A minibinder against an Rrf2 family transcriptional regulator

The binder covers a surface formed by the target's N-terminal strand, the helix that follows it, and a C-terminal helix with its flanking loops. The target is an Rrf2 family transcriptional regulator from the Patescibacteria group.

Target sequence: MIGLKRETDYAIQLLNFLAAKKKGFSSLKKFADISGISFWFLQKIARKLSLAGMITAGQGIKGGYKLKSAKNLNLLEVIKAMEGRVVFAPCLCEDAVDCAGKNRKCFTKAVSAKINKGMVKMLRGVNIYAA

Starting binder, 65 residues: GDYPFKIKFSLDKNGDLIISVYFGNGIVKEYRIKLDDDDFDEEDIYKVFDELQEVFKKFIKRLRR

Here is the predicted structure of the unmutated complex.
Amino acid sequence: MIGLKRETDYAIQLLNFLAAKKKGFSSLKKFADISGISFWFLQKIARKLSLAGMITAGQGIKGGYKLKSAKNLNLLEVIKAMEGRVVFAPCLCEDAVDCAGKNRKCFTKAVSAKINKGMVKMLRGVNIYAA
Amino acid sequence: GDYPFKIKFSLDKNGDLIISVYFGNGIVKEYRIKLDDDDFDEEDIYKVFDELQEVFKKFIKRLRR
């Protein structure tokens, strides 16, 4: 089973908030107030997105954040930034006992590779901000 | 934890690949791909993922609003 984590969902919402402002920096605290998401949690998300080169922090405490580039603003890049990997092999993320003990048939290496390739292609084609 | 979107990959009793898509607590779509000799044509899964891509686009559109 593969799911989008809560923080990745929030990251998408933050990126859309930042993308809506054509110029200048946006307040993270303002987004926290609007969204109801903890300011502390949003700071953690913003740090991950900044380290991945997706957003830029403003100077000092007054700066806020802005989108670094609208290019490659796709779901694959957000998942990479927030979760650190894009391998979607179904058995790698599940309990090893579930794969080995209950099901007689596990995905082969070839099937897993094809699933992963298709997932990557599909996610890369999903723009998280409609230009 | 909370998963606003989940995809589950599994094998049924006949060894066919089942792709189950969930929004929140409910299943939205289920796809079946027949496996021959524990393998399948990549084109078969790309057709499924083209449909999934449209589902994701609608989901992202809702997050913007």

The binder's first strand pairs with the backbone of target Ile2 and Leu4. An acidic binder loop lies near target Lys114, and the binder's helix runs across target Ile115, Gly118, Met119, Met122 and Val126. All structures and outcomes here reflect a prediction model's view of the interface, and none is a laboratory measurement. Each variant is made from the working design, the best so far, and compared with it.

1. This variant has phenylalanine in place of Lys6, tyrosine in place of Phe9 and arginine in place of Lys57. The lysines touch target Met1, Gly3 and Val126, while Phe9 sits in a nonpolar patch. If these replacements are applied, binding is predicted to stay flat. Binder Tyr9 loses target Phe107 and Met119, but Arg57 hydrogen-bonds to the backbone of target Gly125, perhaps compensating. The starting design is kept.

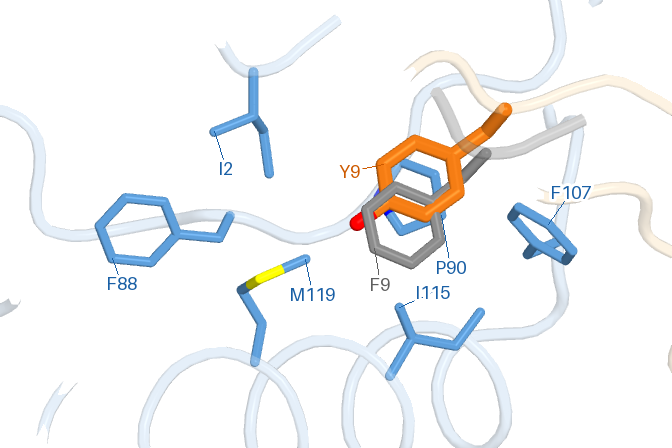
Tyrosine (orange) in place of binder Phe9 (gray), with target residues including Ile2, Pro90 and Ile115 in blue. The close-ups each come from a single predicted structure, whose polar contacts are dashed; the text follows the consensus of the predictions, so the two can differ.

2. Glutamate goes in place of both Tyr3 and Asp39, arginine in place of Gln53 and isoleucine in place of Leu63. The originals meet, respectively, the target's first strand, Lys114, Met122 and Ile12. Predicted affinity probably sinks below the working design's. Neither glutamate finds a steady partner, and binder Arg53 lacks glutamine's hydrogen bond to the backbone of target Met122. These losses may add up.

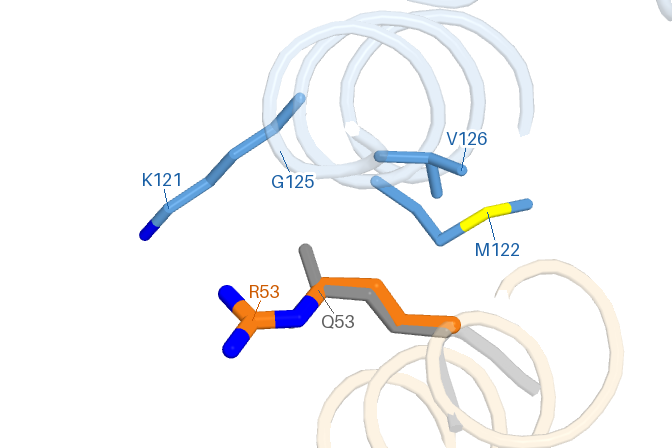
Arginine in place of binder Gln53, beside target Met122, Gly125 and Val126.

3. Threonine stands in place of Pro4, which grazes target Leu4 and Asp9, and glycine in place of Asp38, a loop residue bonded to target Thr108. In essence, the pair pushes predicted binding upward, giving a new working design. Binder Thr4 pairs with the backbone of target Leu4 and hydrogen-bonds to target Asp9, while Gly38 loses the loop's bond. Threonine supplies the backbone NH that proline lacks, a plausible reason, though neither replacement is tested alone.

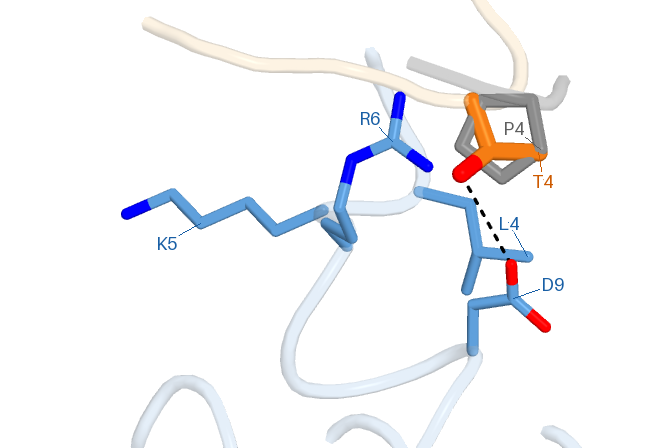
Threonine in place of binder Pro4, beside target Leu4 and Asp9.

4. Leucine goes in place of Phe40, which rests on target Val111, Lys114 and Ile115, and phenylalanine in place of Leu52, on target Met122. With both applied, binding is expected to hold steady, and neither is kept. Binder Leu40 gives up target Ile115 but retains the backbone bond to target Lys114, and Phe52 still meets the methionine. Both sites seem to accept another nonpolar shape.

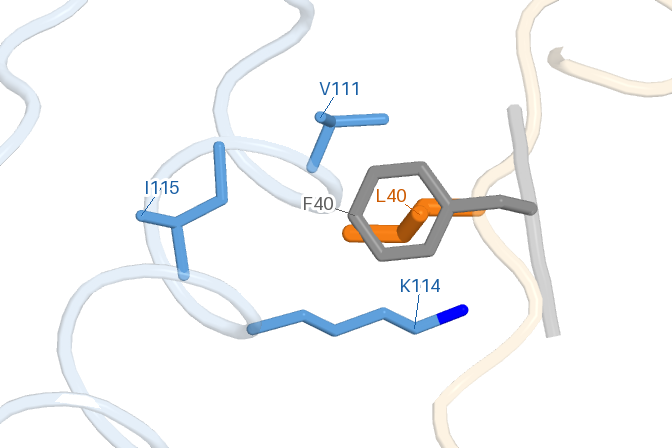
Leucine in place of binder Phe40, beside target Val111, Lys114 and Ile115.

5. Methionine stands in place of both Thr4 and Phe40, isoleucine in place of Asp39 and histidine in place of Phe49. The first three originals bond to target Leu4, Asp9 or Lys114, and Phe49 covers target Ile115, Gly118, Met119 and Met122. Modelled affinity falls far below the working design's. The binder cannot be placed reliably, so contacts offer no explanation, although polar histidine may suit that greasy patch poorly.

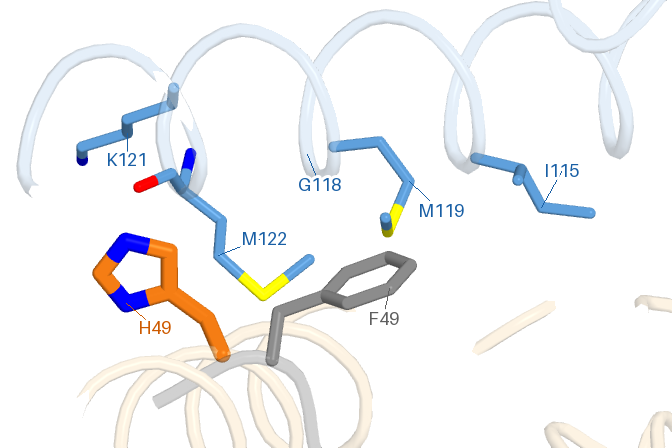
Histidine in place of binder Phe49, with target Ile115, Gly118, Met119 and Met122.

6. Serine goes in place of Phe5, whose backbone pairs with target Leu4, and arginine in place of Ile45, a helix residue that brushes target Lys114. Together they push predicted binding sharply downward. Again no dependable arrangement emerges. Since neither original side chain does much at the interface, the damage may lie in the binder's own hydrophobic core.

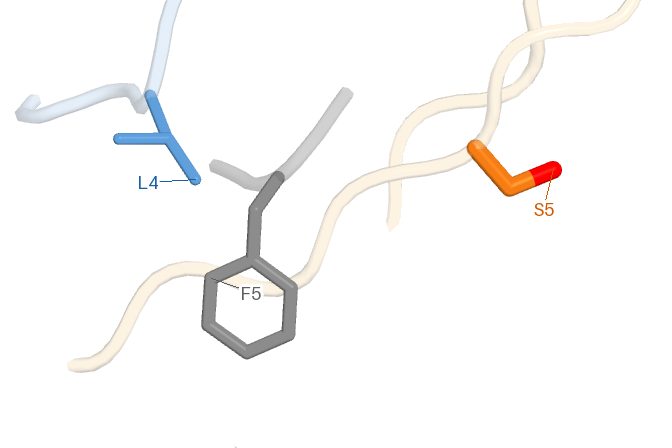
Serine in place of binder Phe5, laid onto the earlier design's pose beside target Leu4.

7. This variant has tryptophan in place of Phe9, methionine in place of Phe49, glutamine in place of Lys57 and lysine in place of Arg64. Both rings touch target Ile115, and the basic residues meet the target's C-terminal loop. With all four applied, computed binding stays level, and none is retained. Binder Trp9 and Met49 both reach target Met119, while Gln57 and Lys64 bond to that loop's backbone. Similar chemistry probably does similar work.

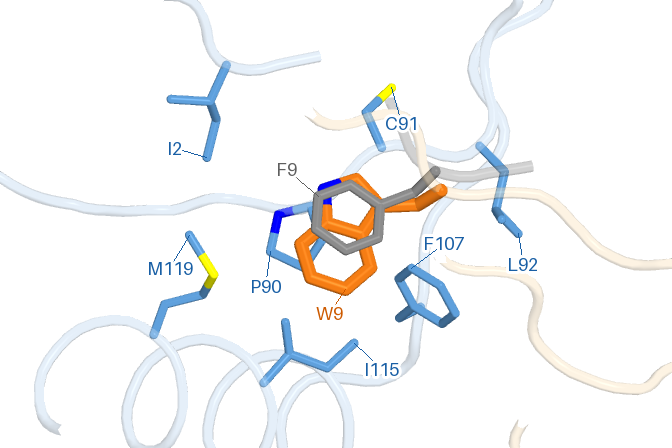
Tryptophan in place of binder Phe9, beside target Pro90, Phe107, Ile115 and Met119.

8. Arginine goes in place of both Thr4 and Gln53, valine in place of Ile7 and threonine in place of Ser10. The first three originals bond to target Asp9, Met122 and Ile2, respectively, and the serine skims target Leu92. Predicted affinity probably drops below the working design's. Binder Arg4 forms a salt bridge with target Asp9 but approaches target Arg6, where repulsion may offset it. Binder Arg53 also forfeits glutamine's hydrogen bond.

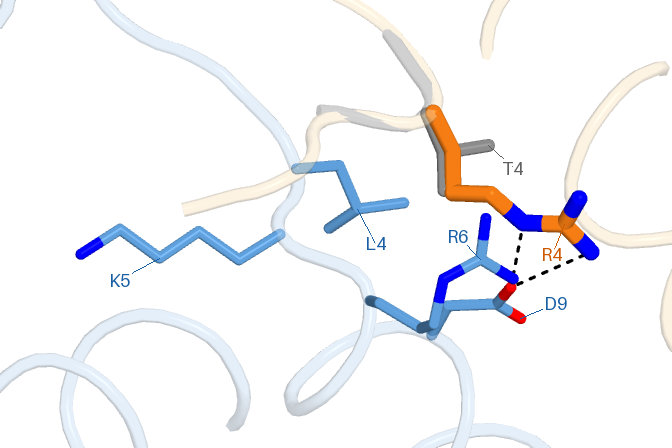
Arginine in place of binder Thr4, beside target Leu4, Arg6 and Asp9.

9. Lysine stands in place of Leu52, which lies on target Met122, and asparagine in place of Arg64, which holds target Ile128, Tyr129 and Ala130. These helix replacements drive modelled binding steeply downward. Binder Lys52 has no steady partner, and Asn64 shifts to target Asn16. A charge beside the nonpolar face may be costly, as may releasing the target's tail.

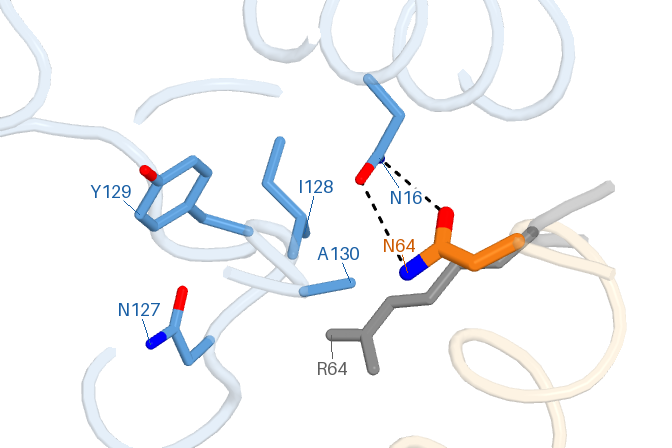
Asparagine in place of binder Arg64, with target Asn16, Ile128, Tyr129 and Ala130.

10. Glutamine goes in place of Asp2, salt-bridged to target Arg6, and leucine in place of Phe49, on the target's C-terminal helix. If both are applied, binding is predicted to change little, and the working design stands. Binder Gln2 loses the bridge but keeps a backbone bond, and Leu49 still covers target Gly118 and Met119. Neither the charge nor the ring appears essential.

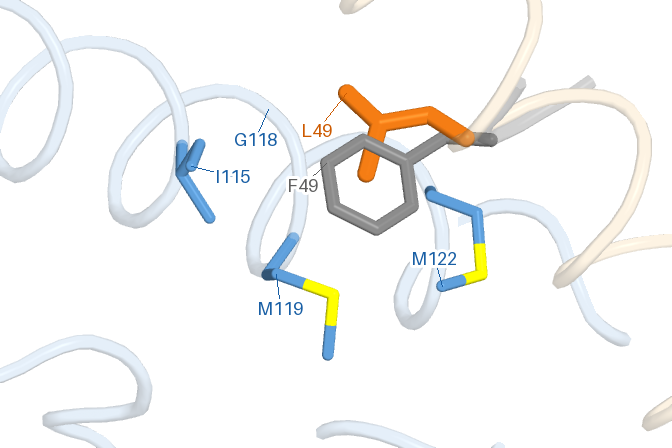
Leucine in place of binder Phe49, with target Ile115, Gly118, Met119 and Met122.

11. This variant has leucine in place of Phe5, alanine in place of Lys6 and valine in place of both Phe40 and Ile60. Their partners include target Leu4, Met1, Val111 and Ile12, respectively. Computed affinity probably rises above the working design's, and all four are carried forward. The backbone bonds at binder positions 5 and 40 survive, Val60 meets target Val126 and Ile128, and Phe9 gains target Met119. Smaller side chains may let the surfaces settle together, but no single one can be credited.

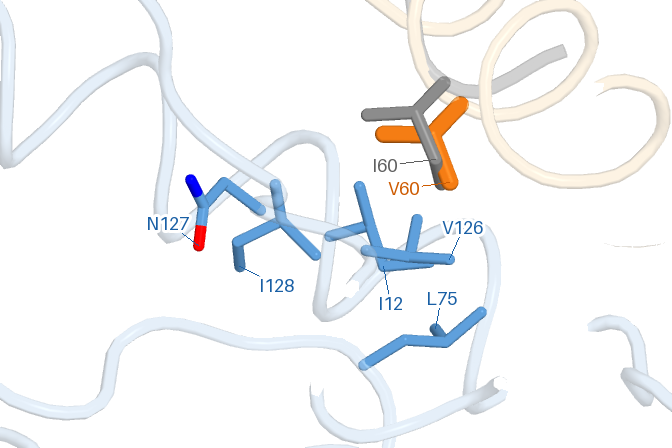
Valine in place of binder Ile60, with target Ile12, Val126 and Ile128.

12. Valine goes in place of Leu11, and phenylalanine in place of both Leu35 and Glu42. Binder Leu11 lies against target Lys105, Cys106 and Phe107, Leu35 has no steady contact, and Glu42 bridges to target Lys117. Overall, the set pushes predicted binding downward. Binder Val11 meets only target Leu92, and the loop's Asp39 and position 42 both lose salt bridges. The new rings reach target Phe107, Val111 and Lys114, apparently without repaying those losses.

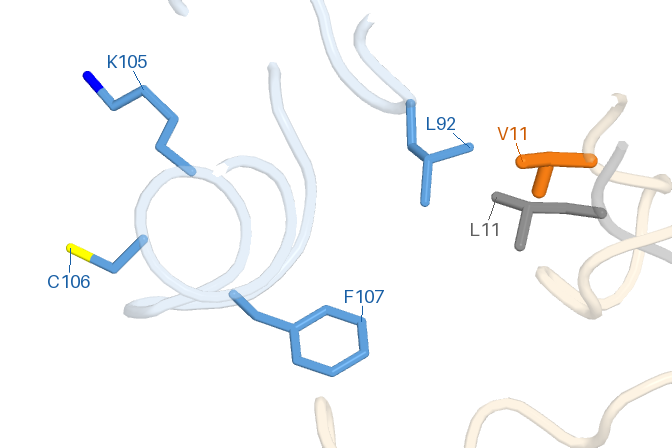
Valine in place of binder Leu11, with target Leu92, Lys105, Cys106 and Phe107.

13. The helix takes valine in place of Phe49, histidine in place of Phe56 and isoleucine in place of Leu63. The rings flank target Met122, and the leucine touches target Asp9 and Ile12. With these applied, binding is expected to fall greatly. Binder Val49 loses target Ile115 and Met119, and His56 loses target Leu4 and Leu123, while Ile63 keeps its partners. Thinner hydrophobic coverage is the likely cause.

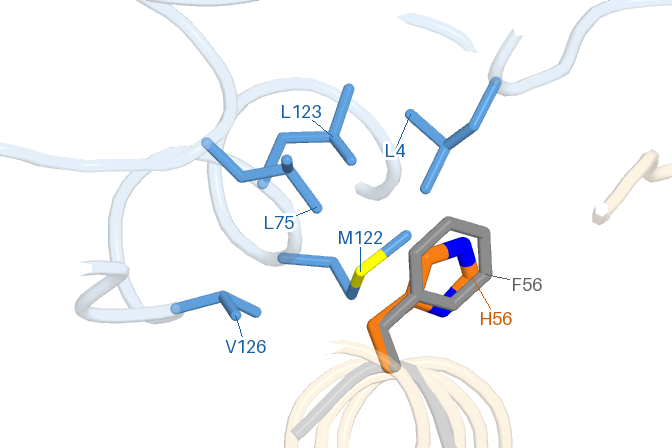
Histidine in place of binder Phe56, with target Leu4, Leu75, Met122 and Leu123.

14. Valine stands in place of Ala6, aspartate in place of both Gln53 and Arg64, and lysine in place of Leu63. In that order, the originals touch target Met1, Met122, Ala130 and Ile12. Predicted affinity probably sinks below the working design's. Binder Val6 keeps its contact, but Asp53 scarcely reaches the target, and Lys63 and Asp64 disengage. The end of the helix seems to lose its grip.

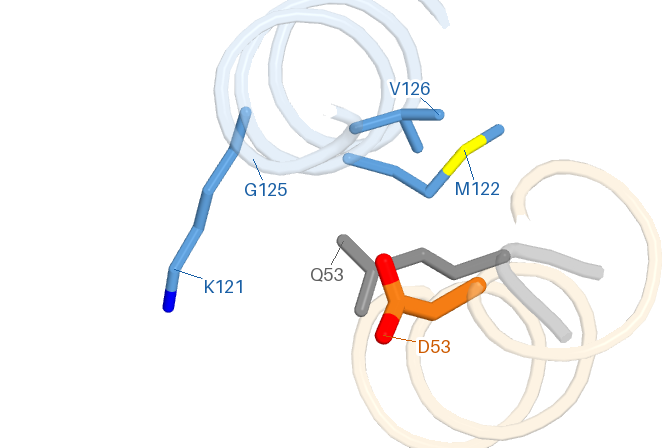
Aspartate in place of binder Gln53, with target Met122, Gly125 and Val126.

15. Valine goes in place of Ile7, which touches target Ile2 and Met119, aspartate in place of Gly38, near target Thr108, and arginine in place of Gln53, bonded to target Met122. On balance, they move modelled binding nowhere and are set aside. Binder Asp38 regains its backbone bond to target Thr108, possibly offsetting the packing lost by Val7 and the bond lost by Arg53. Arginine at position 53 is thus tolerable in some settings.

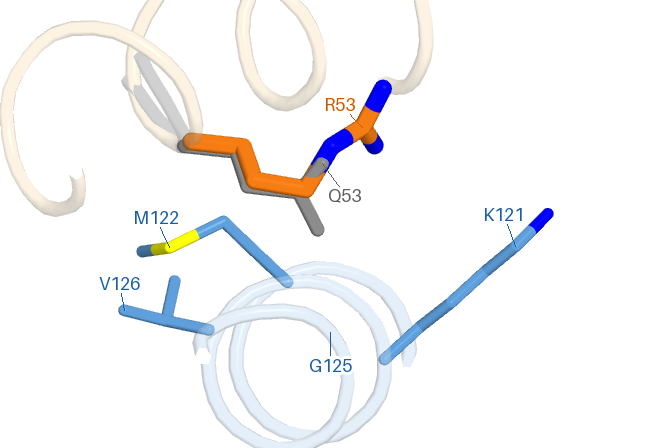
Arginine in place of binder Gln53, with target Lys121, Met122 and Gly125.

16. This variant has lysine in place of Leu17, alanine in place of Val40 and asparagine in place of Arg64. The second-strand leucine covers target Phe107 and Ile115, the valine target Val111, and the arginine target Asn16 and Ala130. If all are applied, predicted binding goes down. Binder Lys17 turns to target Leu92 and Ala40 keeps only its backbone bond. Lost nonpolar packing probably outweighs the new hydrogen bonds from binder Asn64.

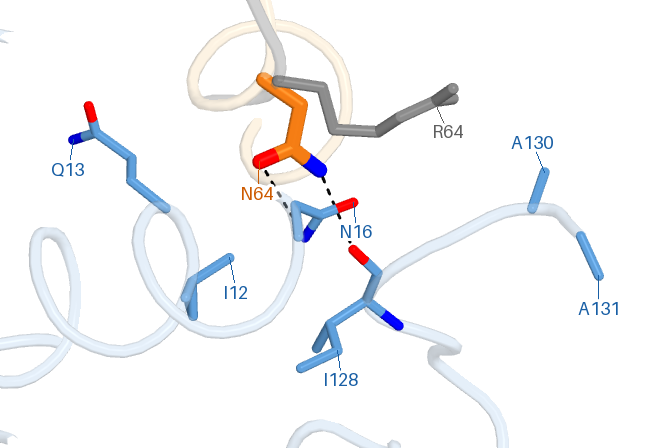
Asparagine in place of binder Arg64, beside target Asn16, Ile128 and Ala130.

17. Lysine goes in place of Thr4, bonded to target Leu4 and Asp9, and phenylalanine in place of Val60, on target Val126 and Ile128. Computed affinity probably ends below the working design's. Binder Lys4 loses threonine's hydrogen bonds. Binder Phe60 reaches target Leu4, Ile12 and Leu75, but neighbouring Phe56 loses target Leu4. Weaker strand pairing, crowding between the rings, or both may be responsible.

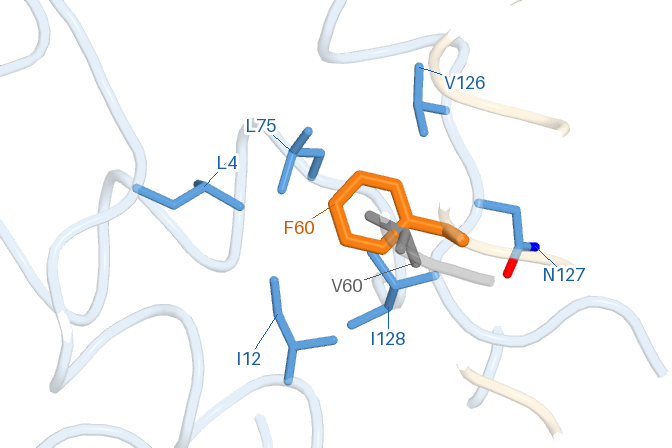
Phenylalanine in place of binder Val60, among target Leu4, Ile12, Leu75 and Val126.

18. Valine stands in place of Ala6, on target Met1, glutamate in place of Asp39, bridged to target Lys114, and histidine in place of Phe59, on target Leu4 and Asp9. Taken together, they leave predicted binding about where it was and are not kept. Binder Glu39 loses the salt bridge while His59 hydrogen-bonds to target Asp9, perhaps an even trade.

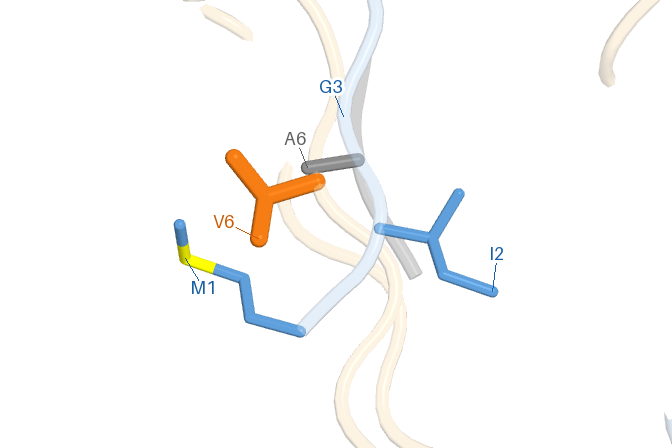
Valine in place of binder Ala6, beside target Met1, Ile2 and Gly3.

19. Valine goes in place of Ile7, on target Ile2 and Met119, serine in place of Glu42, on target Lys114 and Lys117, and histidine in place of Phe59, on target Leu4 and Asp9. With these applied, binding is predicted to go up, and all three are kept. Binder Val7 preserves strand pairing, Ser42 gives up a salt bridge, and His59 bonds to target Asp9. Histidine plausibly suits that carboxylate, but both it and Val7 also occur in level variants, so the contacts do not fully explain the gain.

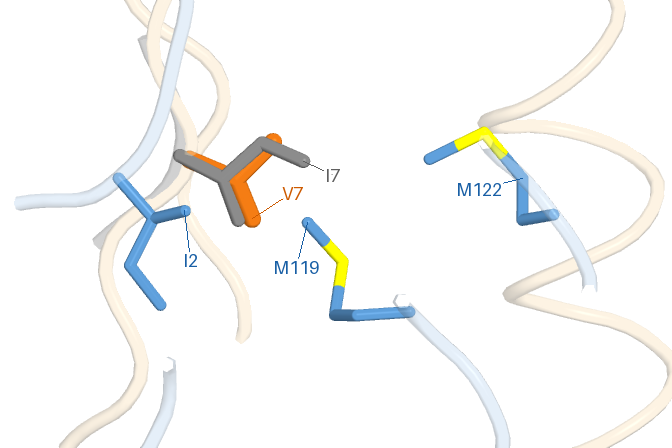
Valine in place of binder Ile7, with target Ile2, Met119 and Met122.

Variant 19 is the best design overall, with a confidently modelled interface and predicted binding far better than the start's. It carries Thr4, Leu5, Ala6, Val7, Gly38, Val40, Ser42, His59 and Val60.

Final sequence: GDYTLAVKFSLDKNGDLIISVYFGNGIVKEYRIKLDDGDVDSEDIYKVFDELQEVFKKHVKRLRR

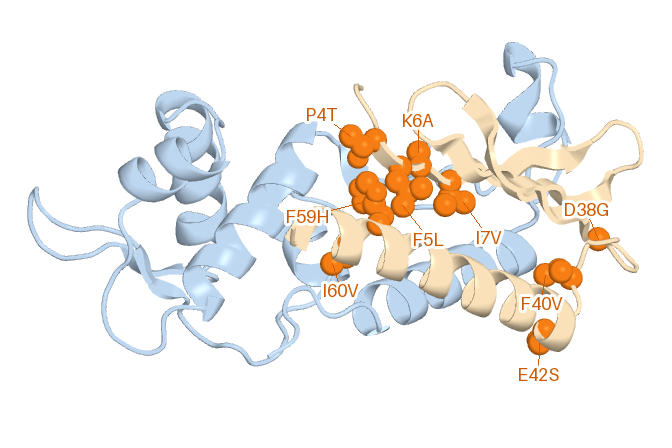
The final complex, with the target pale blue, the binder pale orange and side chains that differ from the start as orange spheres.

The predictions favor a binder strand paired with target Ile2 and Leu4, with threonine at position 4 to bond both that backbone and target Asp9. Histidine at binder position 59 can serve the same aspartate. They also favor continuous nonpolar cover: an aromatic residue at 9 and leucines at 11 and 17 around target Phe107, phenylalanine, methionine or leucine at 49 over target Gly118 and Met119, and a hydrophobic residue at 52 with phenylalanine at 56 around target Met122. Modest side chains suffice at binder positions 6, 40 and 60. At the rim, the favored design keeps Asp39 opposite target Lys114, and long polar side chains at 53 and 64 that reach the target's backbone.

Because replacements always come in groups, what to avoid is inferred. The predictions disfavor variants with long side chains at binder position 4, polar or charged residues at the nonpolar positions 5, 17, 45, 49, 52 and 56, a bulky ring at 60, or short acids at 53 and 64.